# A minibinder against a Curtobacterium nuclear transport factor 2 family protein

We start with an 84-residue minibinder that lays its second and third helices across the strands of its target, a nuclear transport factor 2 family protein from Curtobacterium. All the structures and binding outcomes here are computed predictions, not measurements.

Target sequence: MTLTMAPDSKVATLTQSAVHGWVERYLLAWRSNERAHIRALFAAEAEYHDGFHDAHWVGRERIVAGWLGRRDWQQGGWTFTWDVLSVSDTYAVIAGVANYRQHGSFGNIWTVHFDRSGRCHRLHIVSEPVSAHPRSES

Starting design: MSRSEEIAREIEEFAEAVGRLIKRYDLPPDEINFILEARESAVEIYERFAERGDDEGEALLRLILRILAEFVEERARRRRRRRR

A model of the two together, with the target as the first chain:
């Protein structure tokens, strides 16, 4: 059963609830663009990979800088509607659609690997246009 | 052909392709369970997003199925080749 947790696992079998919490904090950081909020998502040595935007950052501080460097995509407003596709012991897969007022809609698949503290140590994003305005600006 | 019929066909094709890979590479139970969970979730996710607009749900489902197929093939190949 996909929601059944391994009993007595100290490695804290990743839960649906923990994944939802992390994604909600991601969305908070996305809305706020506060360095502290972004930093709180990632382990010190985390990797961030988003081939659509040619983003391949190693280290939390580089992730913060790269994240803030792409803020222009948010101009005019955006939304992200999502759900959990699957949860494994230490990683989860998220599926969603990002709608950007100035860039159109993008299907998104995120693979998020977590460390024992619940921070992400590796994020891999696949993005693909949905609408008539599929430009990536990449 | 209706979008519903096309979507149902795509899900069936994914299930058949995954079944062949499971048999051919004798994938371990945890990987099989992950794949089955993801397929079940993909249907639920498609239905949720289709309520917002058919194009978004359809596009997302196709992306999910493609990514899952790629994931399964990579795991199967790595399982065989990593024995060296």
């Amino acid at each position: 059963m996909t929601l059944t947790m391994a009993p007595d696992s100290k490695v804290a079998t990743l839960t649906q609830s923990a994944v939802h919490g992390w994604v909600e904090r991601y969305l908070l950081a996305w809305r706020s663009n506060e360095r502290a909020h972004i930093r709180a998502l990632f382990a010190a040595e985390a990797e961030y990979h988003d081939g659509f935007h040619d983003a391949h950052w190693v280290g939390r501080e580089r992730i913060v800088a790269g994240w803030l460097g792409r803020r222009d995509w948010q101009q005019g407003g955006w939304t992200f509607t999502w759900d959990v596709l699957s949860v494994s012991d230490t990683y989860a897969v998220i599926a969603g659609v990002a709608n950007y007022r100035q860039h159109g809609s993008f299907g998104n698949i995120w693979t998020v690997h977590f460390d024992r503290s619940g921070r992400c140590h590796r994020l891999h994003i696949v993005s693909e246009p949905v609408s008539a305005h599929p430009r990536s600006e990449s | 052909m209706s979008r519903s019929e096309e979507i149902a066909r795509e899900i069936e094709e994914f299930a058949e392709a995954v079944g062949r890979l499971i048999k051919r590479y004798d994938l371990p139970p945890d990987e099989i369970n992950f794949i089955l969970e993801a397929r079940e979730s993909a249907v639920e996710i498609y239905e949720r997003f289709a309520e917002r607009g058919d194009d978004e749900g359809e596009a997302l489902l196709r992306l999910i199925l493609r990514i899952l197929a790629e994931f399964v093939e990579e795991r199967a190949r790595r399982r065989r080749r990593r024995r060296r």

On binder helix 2, F34, S41, I45 and F49 cover a stretch of target that includes Y91, L85 and T81. On helix 3, L60, L63, I64 and I67 lie over a largely nonpolar patch around target A95, V97 and I109. This is our first working design, meaning the best so far.

1. When I45V is introduced into the working design, predicted binding is greatly weakened. Binder I45 rests against target D83 and L85, and with valine no reliable bound arrangement emerges. Valine is only one carbon smaller, so the reach of this side chain seems to matter.

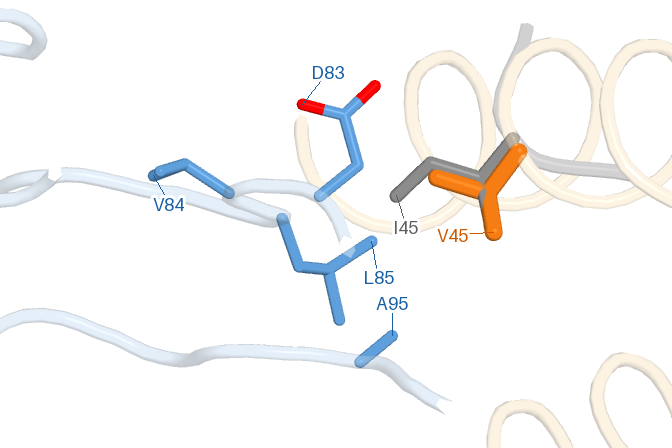
I45V beside target D83, V84, L85 and A95, with the old side chain gray, the new one orange and target residues blue. Here and below, any dashes link polar atoms that lie close in one sampled model; some don't hold up in repeat predictions, and the text doesn't count them.

2. The A42D variant is expected to leave this binder far less able to bind. Binder A42, on helix 2, just grazes target L85, and the variant cannot be placed with confidence. There may be little room here for anything larger than a methyl group.

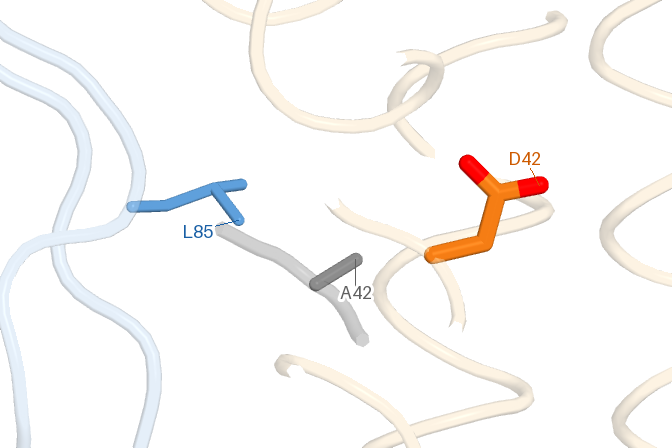
A42D, laid onto the working design's pose, near target L85.

3. Following S41T, the modelled complex is much less stable. Binder S41 sits against target L85 and hydrogen-bonds to its backbone. Threonine keeps the hydroxyl, yet gives no dependable pose. Perhaps its extra methyl obstructs the close approach to the strand.

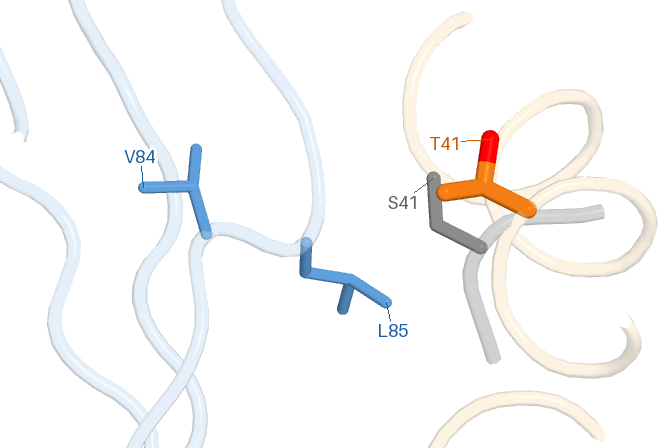
S41T with target V84 and L85.

4. After E56P, the binder is predicted to hold on far more loosely than the working design does. Binder E56, early in helix 3, touches target V97 and hydrogen-bonds to N99. Proline cannot make that side-chain bond and restricts the backbone, either of which could explain why the docking becomes uncertain.

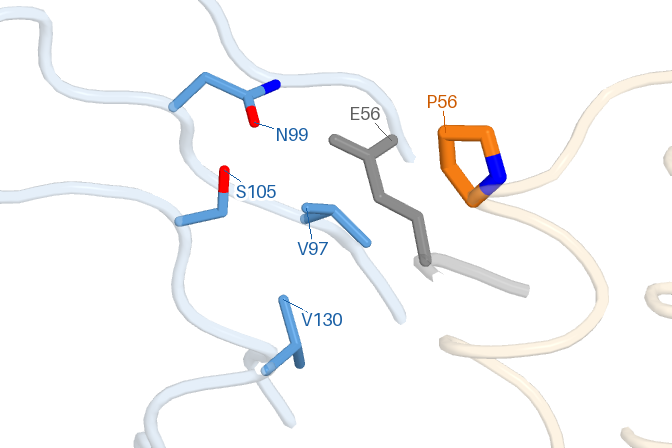
E56P with target V97, N99, S105 and V130.

5. For the R52I variant, the computed affinity declines. Binder R52, on helix 2, hydrogen-bonds to target T81. Isoleucine still reaches that threonine, but nonpolar contact apparently does not repay the lost bond.

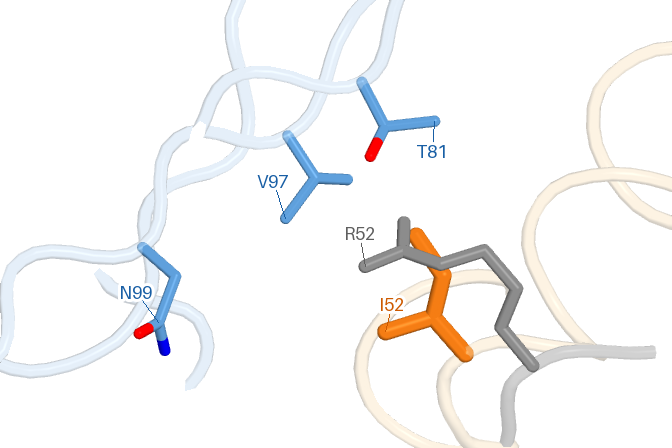
R52I near target T81, V97 and N99.

6. Modelling L60W suggests much poorer binding. Binder L60 lies on target A95, G96 and V97, where small side chains let the helix come close. The variant finds no convincing fit, plausibly because the indole ring is the wrong shape for that space.

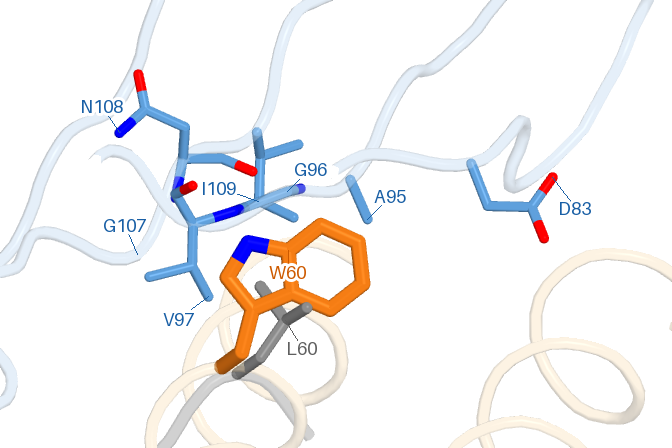
L60W, laid onto the working design's pose, with target D83, A95 to V97 and G107 to I109.

7. When L60M is introduced instead, predicted binding is again greatly weakened. Methionine is nonpolar and close to leucine in size, yet the seating on target A95 to V97 gives way to an uncertain pose. Taken with tryptophan, this points to a need for leucine's particular shape.

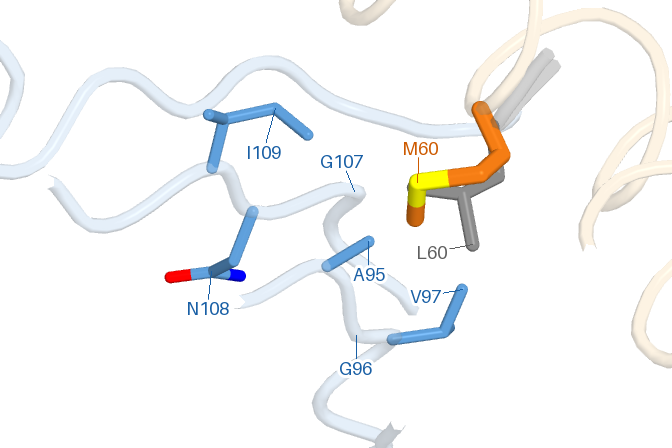
L60M with target A95 to V97 and G107 to I109.

8. The L63E variant is expected to be far less able to bind. Binder L63 covers target G107, N108, I109 and E128, and with glutamate there is no trustworthy placement. Burying a negative charge beside target E128 is a likely cost.

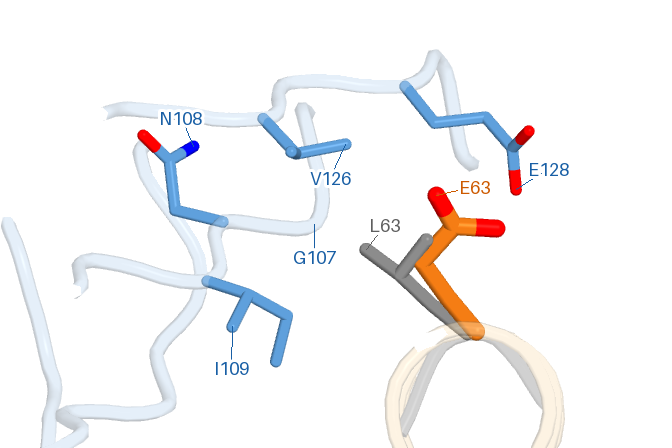
L63E, laid onto the working design's pose, with target G107 to I109, V126 and E128.

9. Following E58P, the modelled complex is more stable. Neither residue at this helix 3 position keeps contact with the target, so the effect is presumably indirect. Binder F34 gains contact with target V87 and S88, and binder R48 settles against D83. Meanwhile binder I45 leaves target L85, and L60 leaves A95 and G96. Proline may adjust how the helices sit. We carry E58P forward.

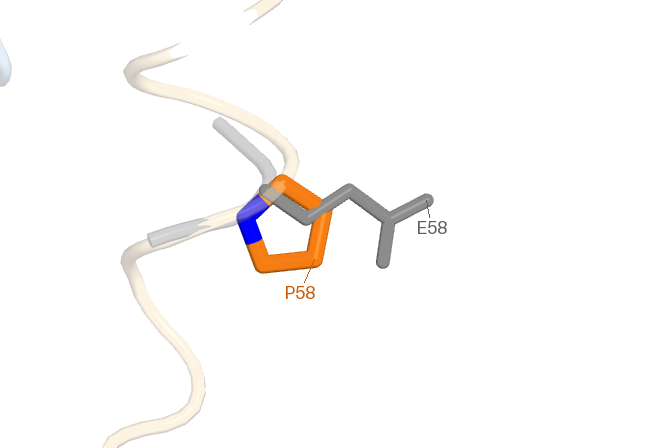
E58P, with no target residue near enough to draw.

10. After I67S, the binder is predicted to hold on more loosely than the new working design does. Isoleucine touches target I109 and V126, while serine keeps only I109. Binder I45, I64 and L68 pick up contacts, but F34 loses its backbone hydrogen bond to target S86 and its hold on V87 and S88. Those losses and the reduced nonpolar cover probably outweigh the gains.

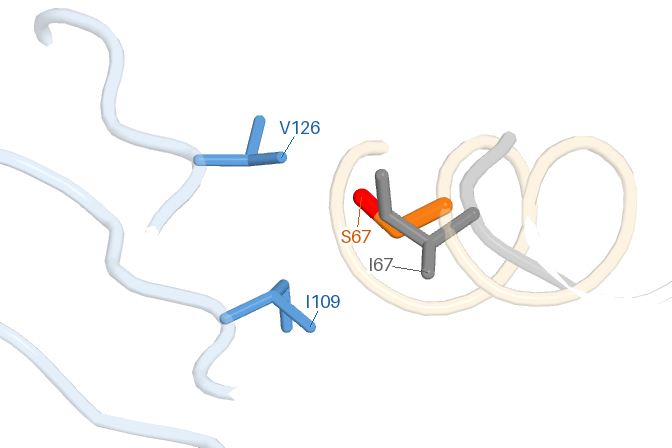
I67S with target I109 and V126.

11. For the R48Y variant, the computed affinity improves. Binder R48, on helix 2, lies against target D83 and forms a salt bridge with it, whereas tyrosine rests on T81. A ring against the strand may be worth more than an ion pair that competes with water. R48Y joins E58P in the working design.

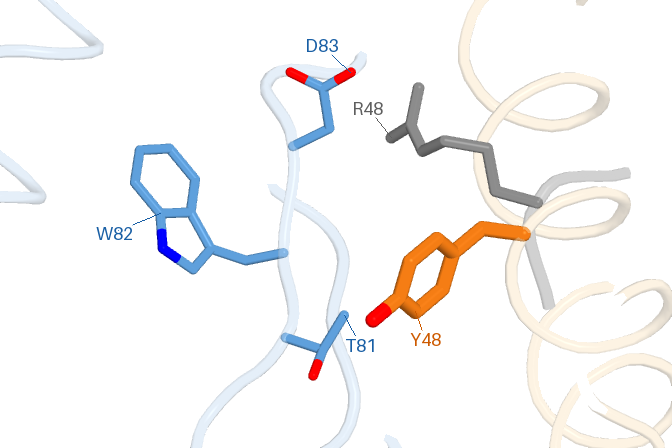
R48Y with target T81, W82 and D83.

12. Modelling R66A suggests much poorer binding. Binder R66, on helix 3, forms a salt bridge with target E128. Alanine makes no lasting contact, and the binder docks differently, so this ion pair probably helps set its orientation.

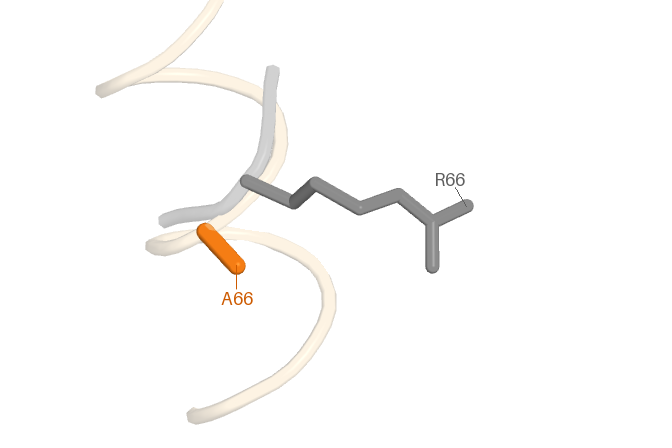
R66A, with the old binder laid onto the new pose and no target residue near enough to draw.

13. When A42V is introduced, predicted binding falls sharply. Alanine brushes target L85, while valine leaves the pose unresolved. Both a charged and a nonpolar replacement have now fared badly, which makes size the likelier problem.

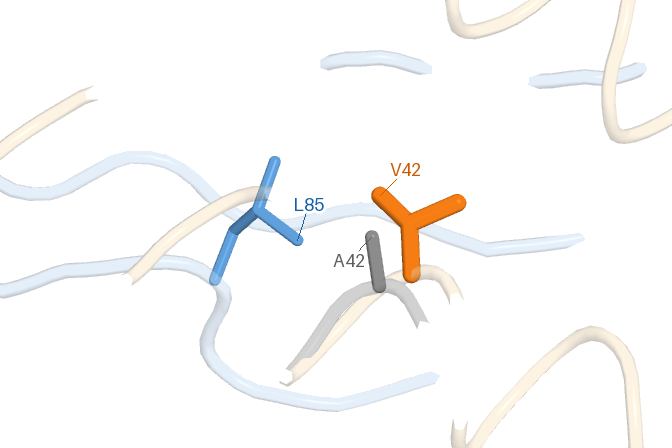
A42V beside target L85.

14. The E44F variant is expected to leave the binder much less able to bind. Binder E44, on helix 2, has no persistent contact with the target, yet with phenylalanine the complex cannot be modelled confidently. The contacts do not explain this result.

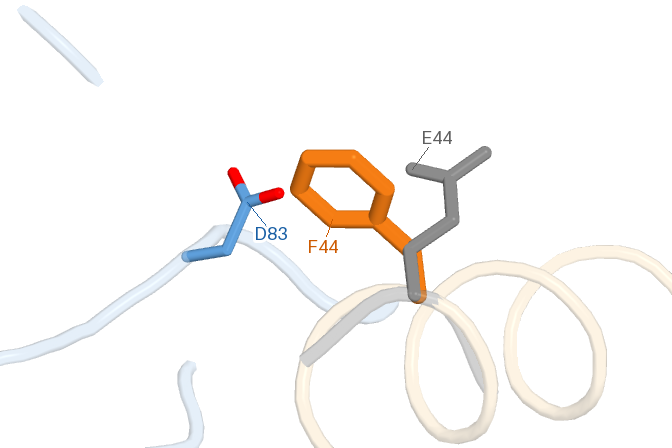
E44F, laid onto the working design's pose, near target D83.

15. Following D55P, the complex is predicted to be more stable. Binder D55 lies against target A132, whereas proline only skims V130, which hardly accounts for the gain. Proline often suits the start of a helix, and it may steady helix 3 here. D55P enters the working design.

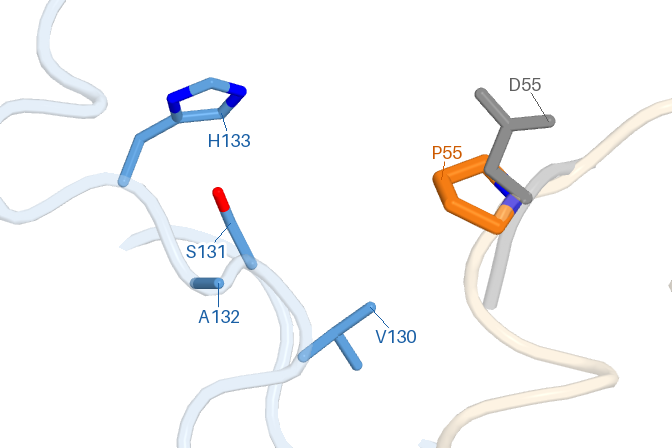
D55P with target V130, S131, A132 and H133.

16. After E56R, the modelled grip on the target is far looser. In the working design, binder E56 now touches target V97, S105 and V130 and hydrogen-bonds to S105. Arginine yields no credible pose. Like proline, it presumably cannot replace glutamate's fit and its ability to accept a hydrogen bond.

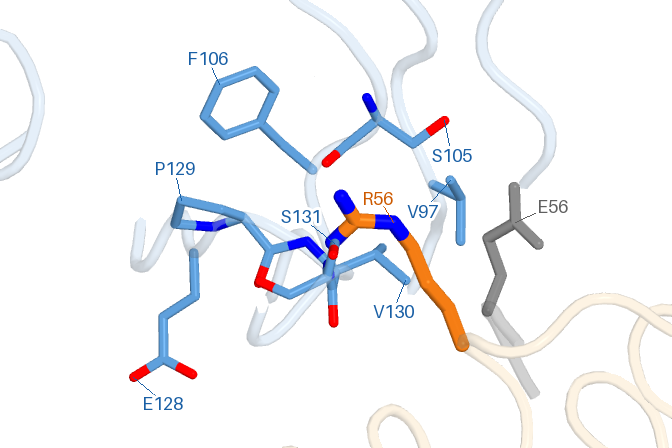
E56R, laid onto the working design's pose, with target V97, S105, F106 and E128 to S131.

17. For the Y48I variant, the computed affinity declines steeply. Tyrosine rests on target T81, which isoleucine scarcely reaches. Binder I45 and L60 gain contact with target D83 and V97 respectively, but binder F71 loses Y91. The benefit of tyrosine therefore seems to need more than nonpolar character, perhaps its length or its flat ring.

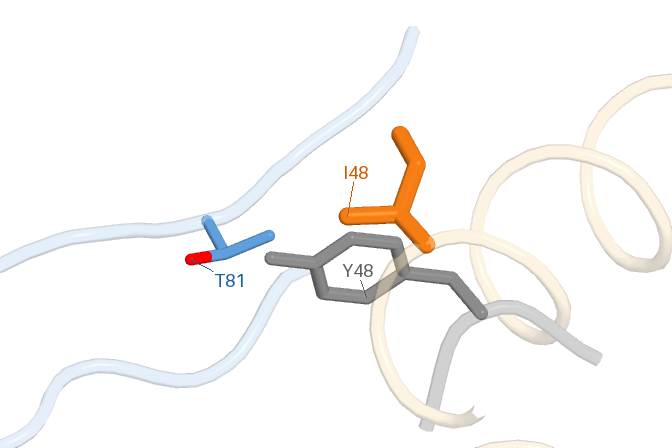
Y48I beside target T81.

The best design overall is R48Y/D55P/E58P, which is predicted to bind far better than the starting design.

Final design: MSRSEEIAREIEEFAEAVGRLIKRYDLPPDEINFILEARESAVEIYEYFAERGDPEGPALLRLILRILAEFVEERARRRRRRRR

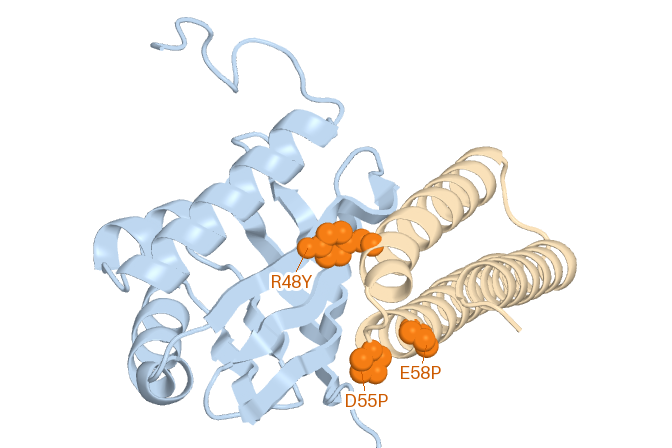
The final complex, with the target pale blue, the binder pale orange and the R48Y/D55P/E58P side chains as orange spheres.

So what does this target want? The predictions favor helices that fit closely against its strands. On binder helix 2, aromatic F34 covers target S86 to S88, Y91 and V93, while Y48 and F49 meet T81. Around target L85, they favor small binder residues, serine at 41 and alanine at 42, followed by a full-length isoleucine at 45.

On helix 3, the modelled interface rests on branched nonpolar side chains, L60, L63, I64 and I67, over target A95, G96, I109 and V126. Polar anchors complete the fit: binder E37 bonds to target Q16 and S86, E56 to S105, and R66 to E128. Proline is favored at binder 55 and 58, which make little or no contact, but not at 56, whose side chain engages the target.

The predictions argue against enlarging binder 41 or 42, shortening 45 or 67, reshaping L60, putting a negative charge at 63 or phenylalanine at 44, and giving up the ring at 48 or the polar side chains at 52, 56 and 66.